The target is a lysozyme inhibitor LprI family protein from Flavobacterium, or possibly one domain of it. Its site is a helical surface where aromatic and aliphatic side chains lie beside a run of acidic ones. The binder is a 119-residue nanobody, numbered sequentially along its chain. All structures and binding outcomes here are computed rather than measured.

Target sequence: MKKCSYGYLHKSDSLLNVVYNKVKLKLNSTQKAKLKKEQLAWLKKRDAYFDKVIKSTLNGEEGLIGDDLRMVIADKEADFVFDRVEELIRRL

Starting binder: QVQLVESGGGLVQAGGSLRLSCGASGTDKTLRVMGWYRQASGKQRELVASIFSLGFTEYADSVKGRFTISRDNAKNTVYLQMNSLKPEDTAVYYCKAKEAGGGTTRYYWGQGTQVTVSS

Co-folded model of the target and the binder:
Amino acid sequence: MKKCSYGYLHKSDSLLNVVYNKVKLKLNSTQKAKLKKEQLAWLKKRDAYFDKVIKSTLNGEEGLIGDDLRMVIADKEADFVFDRVEELIRRL
Amino acid sequence: QVQLVESGGGLVQAGGSLRLSCGASGTDKTLRVMGWYRQASGKQRELVASIFSLGFTEYADSVKGRFTISRDNAKNTVYLQMNSLKPEDTAVYYCKAKEAGGGTTRYYWGQGTQVTVSS
Repeated sequence: MKKCSYGYLHKSDSLLNVVYNKVKLKLNSTQKAKLKKEQLAWLKKRDAYFDKVIKSTLNGEEGLIGDDLRMVIADKEADFVFDRVEELIRRL
Repeated sequence: QVQLVESGGGLVQAGGSLRLSCGASGTDKTLRVMGWYRQASGKQRELVASIFSLGFTEYADSVKGRFTISRDNAKNTVYLQMNSLKPEDTAVYYCKAKEAGGGTTRYYWGQGTQVTVSS
């Protein structure tokens, strides 16, 4: 269980980098600058979402503790990253 | 409403092979994660293998090198090739799917298919 959630999050980050670079390779200089600005803005949203997920999961009604709590958080975090990966894939 | 239907279970001798299939209906979306869990009599349900829509896989340590998960995204179908089966692999095998995106997550389970490995 926990192995899958941590591996899932790690894979999401790796794939995001791969797909972002593939999209970038298709773009001219002006489009690359716009993509970079979009990605920096998305990273701020990601950080805010990760903070929100940690706080809401710790304060939620789930009654989870320890490794189960970490797996729920990692699963939600990975899904947020995969949403962006899928968006970027649509640009290829 | 997503519905999962498993097939391919049965009785097989130790050392044999089986291939499980699980088809999803009731959605046009590619399901983000599909996978297999198993539950032996008197035990908790455990992950066997999972596969993400973009190809990532995870396996339980007990099945690594023997089981292979794959999927056909166009059909929303997941497969589990089970080789070198052992009596310890005897369980009801359940298909699980995750529909996720845009802050929404839903999980679906199949009804299960029995796999029995005789010595």

At the start, binder R32 in CDR1 forms salt bridges with target D79, D83 and E86. In CDR2, F52, L54 and F56 cover a patch made of target Y8, K11, L15, F82 and I89. In CDR3, K98 pairs with target D75 and D79, and Y107 hydrogen-bonds to D75. Each trial mutates the working design, the best binder so far, and is compared with it.

## Trial 1: F52I and L54M

Put simply, F52I and L54M in CDR2 are predicted to make the binder stick more tightly. I52 keeps the phenylalanine's contacts with target Y8 and F82. M54 still meets target L15 but trades I89 for F82 and E86, perhaps because its flexible chain follows the surface more easily. Elsewhere, binder A100 gains target D79 and binder L47 leaves target C4. Both mutations enter the working design, with their separate shares unknown.

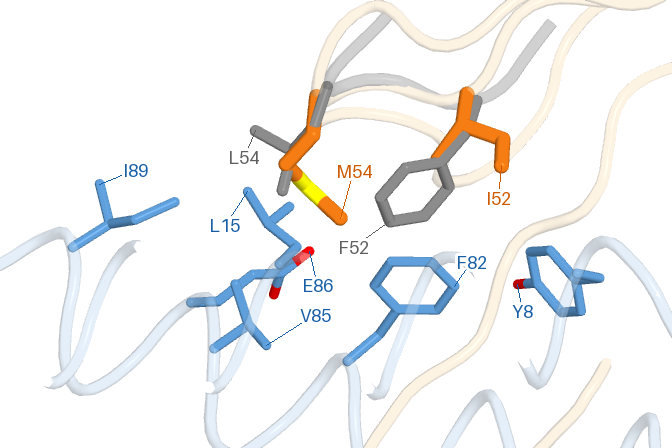
F52I and L54M near target Y8, L15, F82, E86 and I89, with old side chains gray, new ones orange and target residues blue. Throughout, dashed lines are the polar contacts of just the one model drawn; a bond that most other predictions lack is treated as absent in the text.

## Trial 2: S53A and Y107D

With S53A in CDR2 and Y107D in CDR3, the binder is expected to bind less tightly. Position 53 loses a marginal contact with target E86, and position 107 loses its hydrogen bond to target D75. Aspartate is short and shares the charge of D75, a plausible cause, though neither mutation is tested alone.

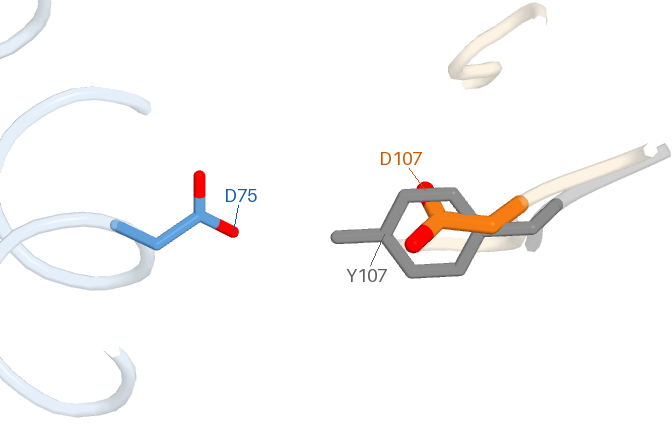
Y107D with target D75.

## Trial 3: F56L and E99Q

F56L in CDR2 and E99Q in CDR3 may render the binder more potent at binding the target. L56 stays against target K11 but gives up L15, and position 99 has no lasting contact before or after. The contacts do not explain the gain, though removing a negative charge could help near an acidic surface. Both mutations are carried forward.

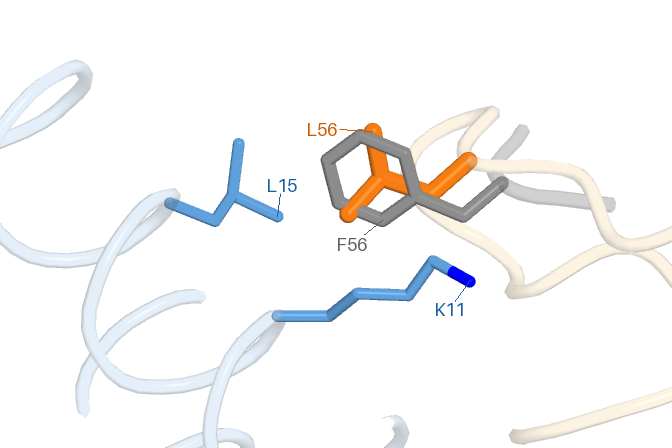
F56L beside target K11 and L15.

## Trial 4: R32H and I52M

Versus the working design, R32H with I52M binds far worse in the prediction, and the binder can no longer be placed reliably. R32 had bridged three target acids, hydrogen-bonded to the D79 backbone and rested on F82. Shorter, mostly neutral histidine is unlikely to do all that. Methionine may also disturb the fit of position 52 against target Y8 and F82.

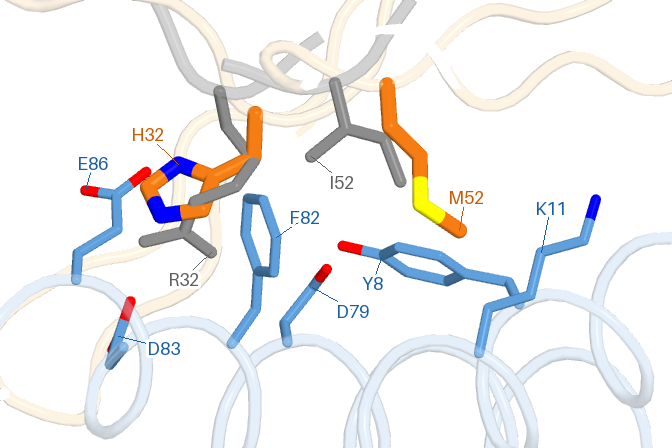
R32H and I52M with target Y8, D79, F82, D83 and E86.

## Trial 5: R32K and T57Q

In the event of R32K and T57Q, affinity will probably fall sharply. No dependable binding arrangement emerges. T57 in CDR2 only grazed target K11, so suspicion falls on position 32. Lysine keeps the charge but lacks arginine's broad guanidinium group, which can engage several carboxylates at once.

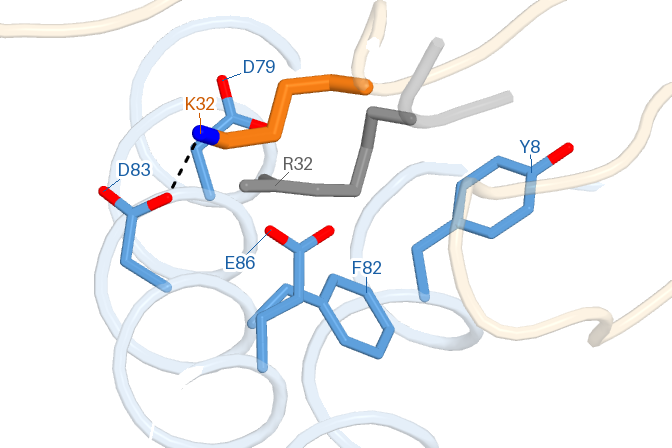
R32K among target Y8, D79, F82, D83 and E86.

## Trial 6: G103L and Y107L

This trial tries G103L and Y107L in CDR3; modelled binding drops steeply. Where glycine brushed target Y49 and D83, L103 lies against Y49 and V53, and its backbone hydrogen-bonds to target K76. Binder G102 switches its backbone bond from target D83 to Y49, and L107 cannot bond to target D75. The new contacts apparently fail to repay the lost ones.

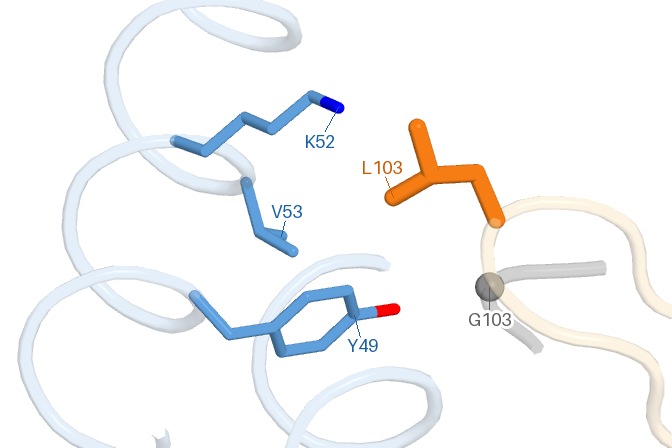
G103L near target Y49, K52 and V53, with the earlier binder overlaid on the new pose.

## Trial 7: D28T and I52H

Put simply, D28T and I52H are predicted to leave the binder sticking about as before. Position 28 in CDR1 has no regular target contact either way. H52 keeps the packing on target Y8 and F82 and adds a hydrogen bond to Y8, while binder V33 and K98 lose their links to that tyrosine. The exchange seems to even out, and the working design is unchanged.

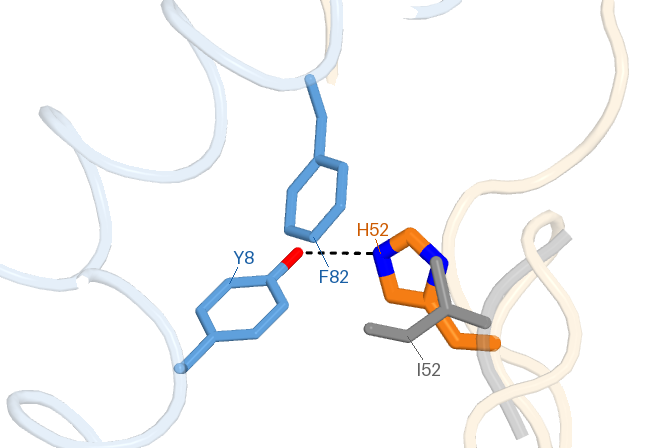
I52H against target Y8 and F82.

## Trial 8: G101Y and G103T

With G101Y and G103T in CDR3, the binder is expected to bind less tightly. Both glycines lightly touched target D83, and G103 also Y49. Neither replacement finds a stable partner, and binder K98 loses its hydrogen bond to target Y8. The loop may need glycine's backbone freedom.

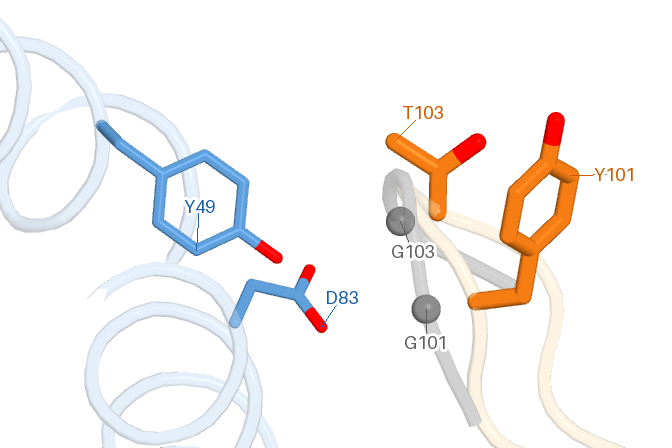
G101Y and G103T near target Y49 and D83.

## Trial 9: I52E and S53D

I52E and S53D may render the binder far less potent at binding the target, and the prediction settles on no clear pose. In the earlier arrangement, E52 would bring charge against the rings of target Y8 and F82, while D53 would sit near target E86. Burial of charge and repulsion could both contribute.

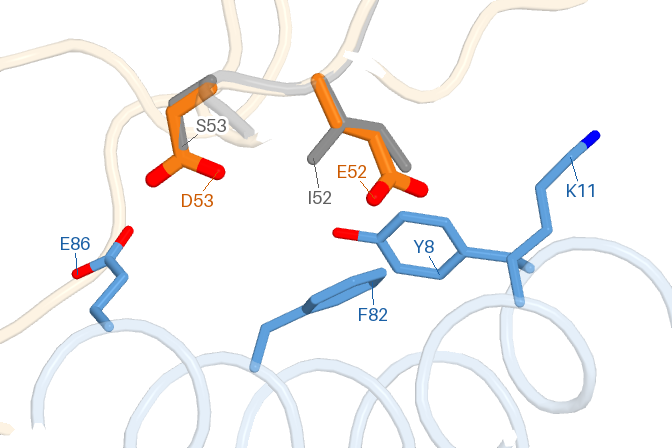
I52E and S53D overlaid on the earlier pose, with target Y8, K11, F82 and E86.

## Trial 10: S53I and T57I

Versus the working design, S53I with T57I is predicted to bind worse. I53 packs against target E86, which serine hardly reached, while I57 still only skims target K11. Binder M54 loses target F82 and E86, suggesting that the branched side chain at 53 displaces its neighbour.

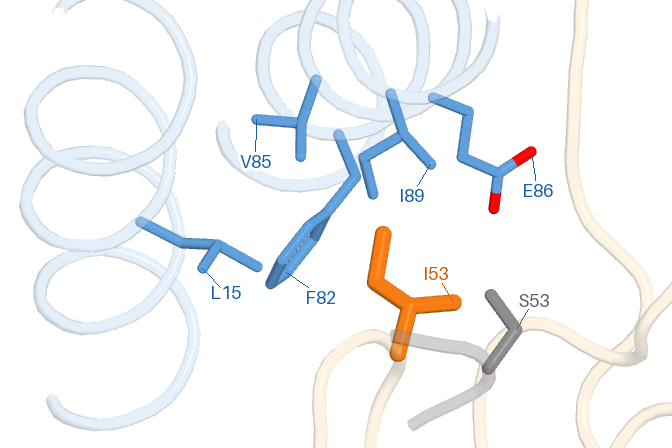
S53I near target L15, F82, V85, E86 and I89.

## Trial 11: S53D and G103D

In the event of S53D and G103D, affinity will probably decrease greatly. The binder has no convincing placement. The old residues lay at the edge of target E86 and D83 respectively, so both aspartates probably meet like charges.

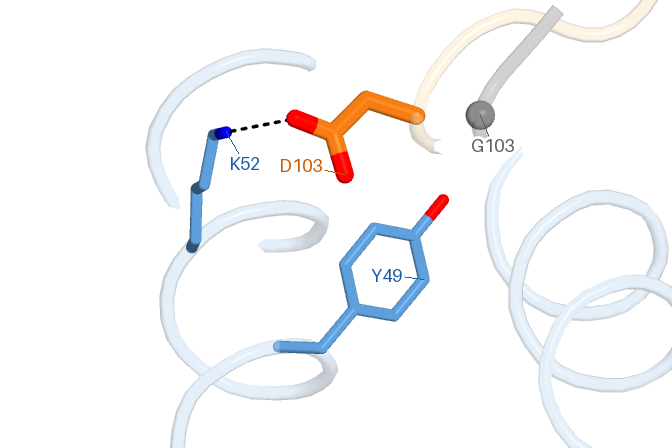
G103D near target Y49 and K52.

## Trial 12: R32K and L56F

This trial tries R32K and L56F; modelled binding drops heavily, leaving no trustworthy pose. L56 lay against target K11, and phenylalanine was already accommodated there in earlier designs. That points again to the loss of arginine's network with target D79, D83 and E86.

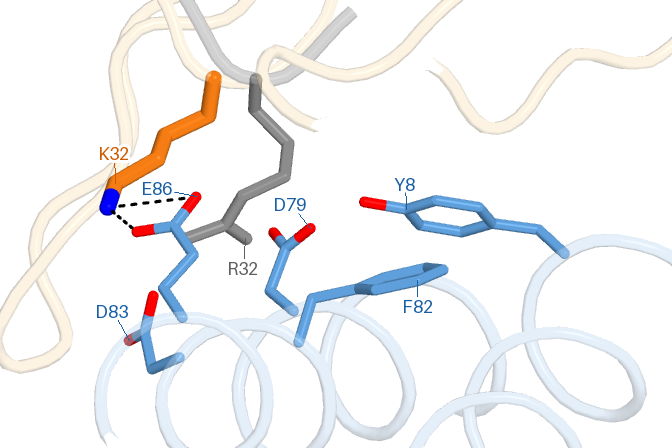
R32K with target Y8, D79, F82, D83 and E86.

## Trial 13: R106S

Put simply, R106S in CDR3 is predicted to make the binder stick more tightly. Neither residue holds a contact with the target, but the pose shifts. Binder R32 gives up the target D79 backbone to pack against and hydrogen-bond with Y8, binder V33 gains target K11, and binder I52 lifts away from target Y8 and F82. The effect appears indirect, perhaps through the shape of the loop. R106S joins the working design.

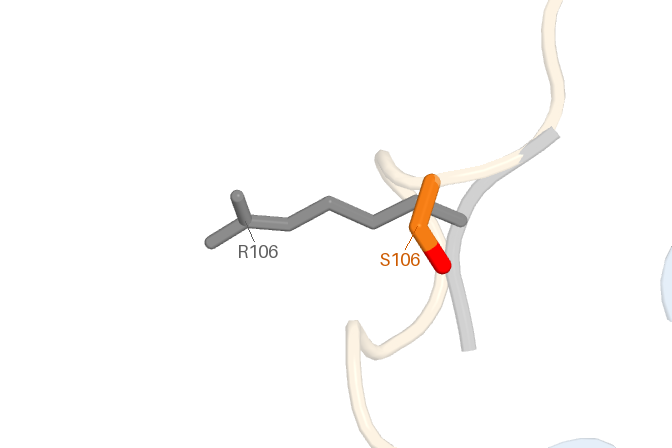
R106S, with the earlier binder overlaid on the new pose and no target residue close enough to draw.

## Trial 14: S53H and L56F

With S53H and L56F, the binder is expected to bind about as tightly. H53 makes fuller contact with target E86 than serine did. In the shifted pose, L56 meets target L15 and I89, and phenylalanine extends this to V18, V19, K22 and L92. The wider contact brings no evident net gain, so neither mutation is kept.

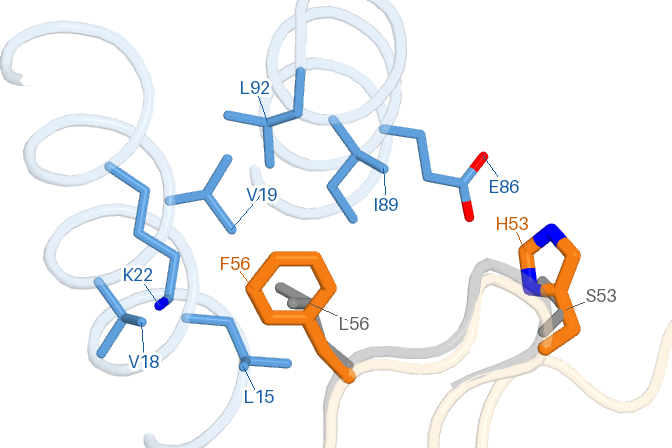
S53H and L56F with target L15, V18, V19, K22, E86, I89 and L92.

## Trial 15: E58D

E58D in CDR2 may render the binder much less potent at binding the target. E58 forms a salt bridge with target K11, which aspartate, one methylene shorter, scarcely reaches. The pose slips back: binder I52 returns to target Y8 and F82, binder R32 trades target Y8 for the D79 backbone, and binder V33 loses K11. Reach seems to matter here even when charge is preserved.

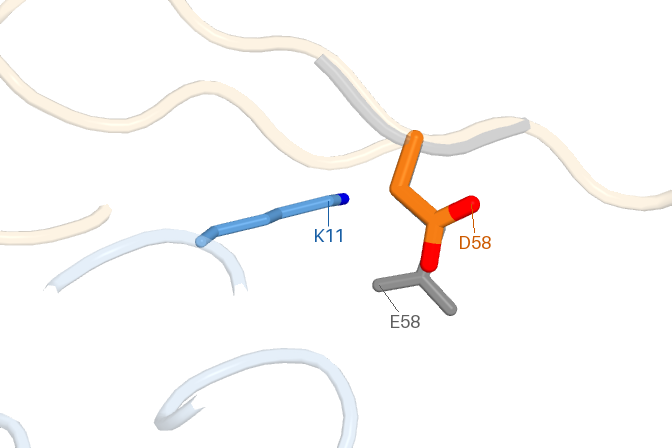
E58D and target K11, with the earlier binder overlaid on the new pose.

## Trial 16: V33I and S50R

Versus the working design, V33I in CDR1 with S50R in CDR2 is predicted to bind far worse, without a credible pose. V33 nestled among target Y8, K11 and F82, and S50 hydrogen-bonded to K11. Isoleucine may crowd that space, while arginine would put a bulky positive group beside the lysine.

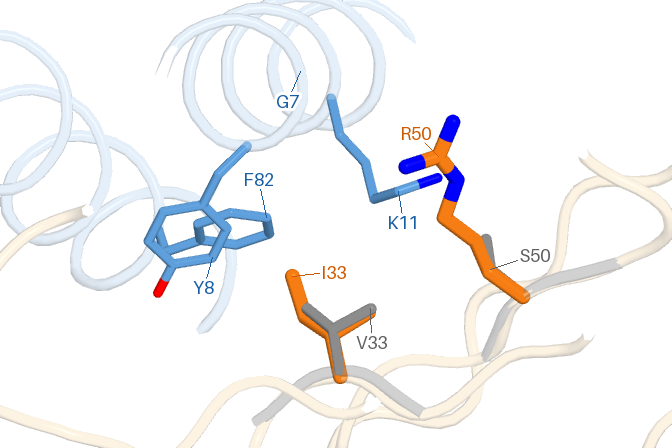
V33I and S50R overlaid on the earlier pose, with target G7, Y8, K11 and F82.

## Trial 17: S50A and Y107D

In the event of S50A and Y107D, affinity will probably decrease greatly. The binder takes a different pose. Alanine lacks the hydroxyl that bonded to target K11. Y107 had lain across target C4, S5, Y8 and D75, hydrogen-bonding to S5 and D75, and aspartate keeps none of this. Two anchors likely go at once.

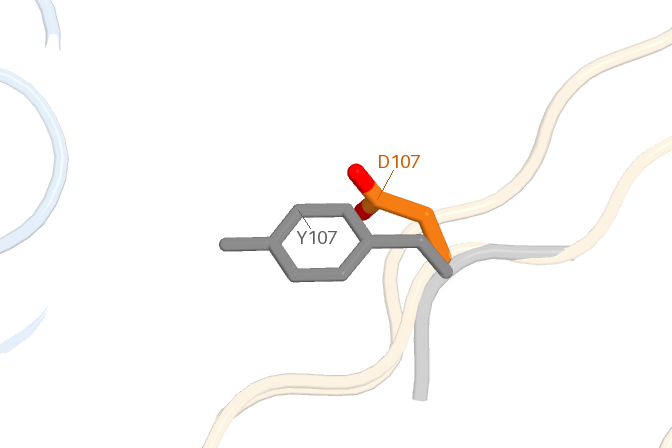
Y107D, with the earlier binder overlaid on the new pose and no target residue near enough to show.

## Trial 18: I52H and M54L

This trial tries I52H and M54L; modelled binding drops. H52 settles onto target Y8 and F82, where isoleucine had only glancing contacts nearby. L54 keeps target I89 but exchanges E86 for L15 and F82. The pose shifts, and binder R32 loses target Y8 while binder V33 loses target K11. I52H was tolerated in trial 7, so the cost may come from M54L or from leaving the newer pose.

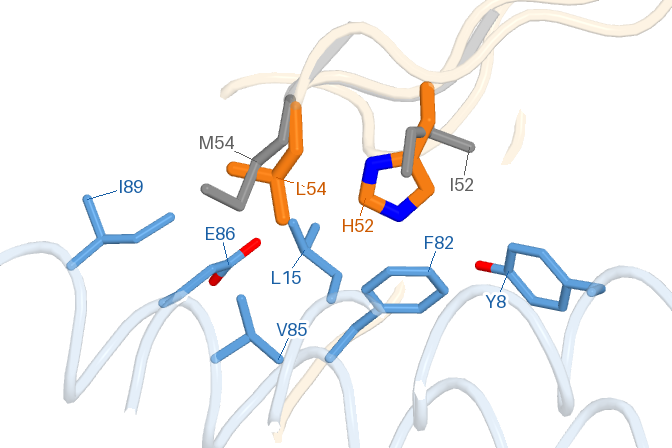
I52H and M54L near target Y8, L15, F82, E86 and I89, with the earlier binder overlaid on the new pose.

## Trial 19: S50D

Put simply, S50D is predicted to leave the binder sticking much as before. Serine's hydrogen bond to target K11 becomes a salt bridge with some packing, but binder V33 loses contact with that lysine. The two effects may cancel, and S50 stays.

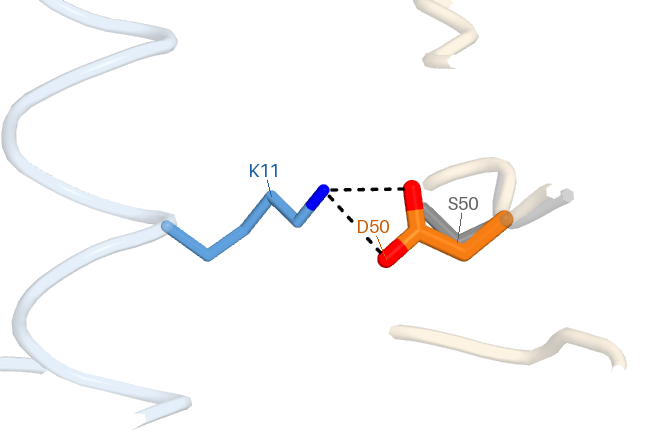
S50D beside target K11.

## What the target wants

The best design comes from trial 13 and carries F52I, L54M, F56L, E99Q and R106S. It is predicted to bind far better than the starting binder, with a confidently modelled interface.

Final binder: QVQLVESGGGLVQAGGSLRLSCGASGTDKTLRVMGWYRQASGKQRELVASIISMGLTEYADSVKGRFTISRDNAKNTVYLQMNSLKPEDTAVYYCKAKQAGGGTTSYYWGQGTQVTVSS

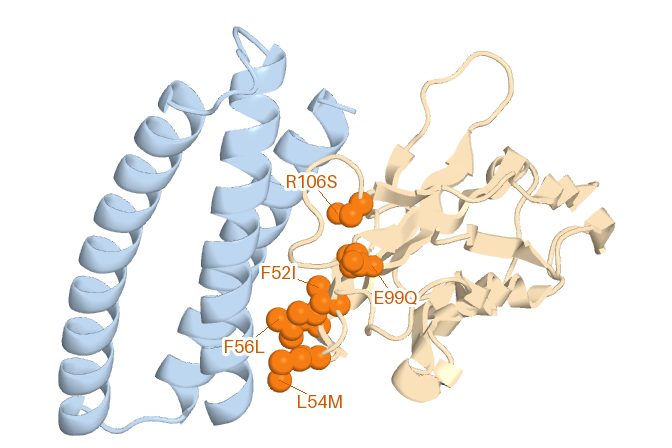
The whole final complex, with the target pale blue, the binder pale orange and side chains changed from the start as orange spheres.

The predictions favor arginine at binder position 32, bridging target D79, D83 and E86 and resting on Y8 and F82. They also favor tyrosine at 107, across target C4, S5, Y8 and D75. Every variant replacing either fares worse, though each includes a second mutation. Binder K98 supports this region by pairing with target D75, and T104 covers target M71 and V72.

Around target K11, the predictions favor the full length of glutamate at binder 58 and a small polar partner, serine or aspartate, at 50, with valine alongside at 33. Toward target L15 and I89, they favor hydrophobic side chains: methionine at 54 and leucine at 56, where phenylalanine is also tolerated alongside S53H. Serine is preferred over arginine at 106, despite making no lasting contact.

The changes to avoid, on these predictions, are new acids at binder 52, 53, 103 or 107, bulky positive charge beside target K11, and replacement of the CDR3 glycines at 101 and 103. Added contacts offer little when they displace existing ones.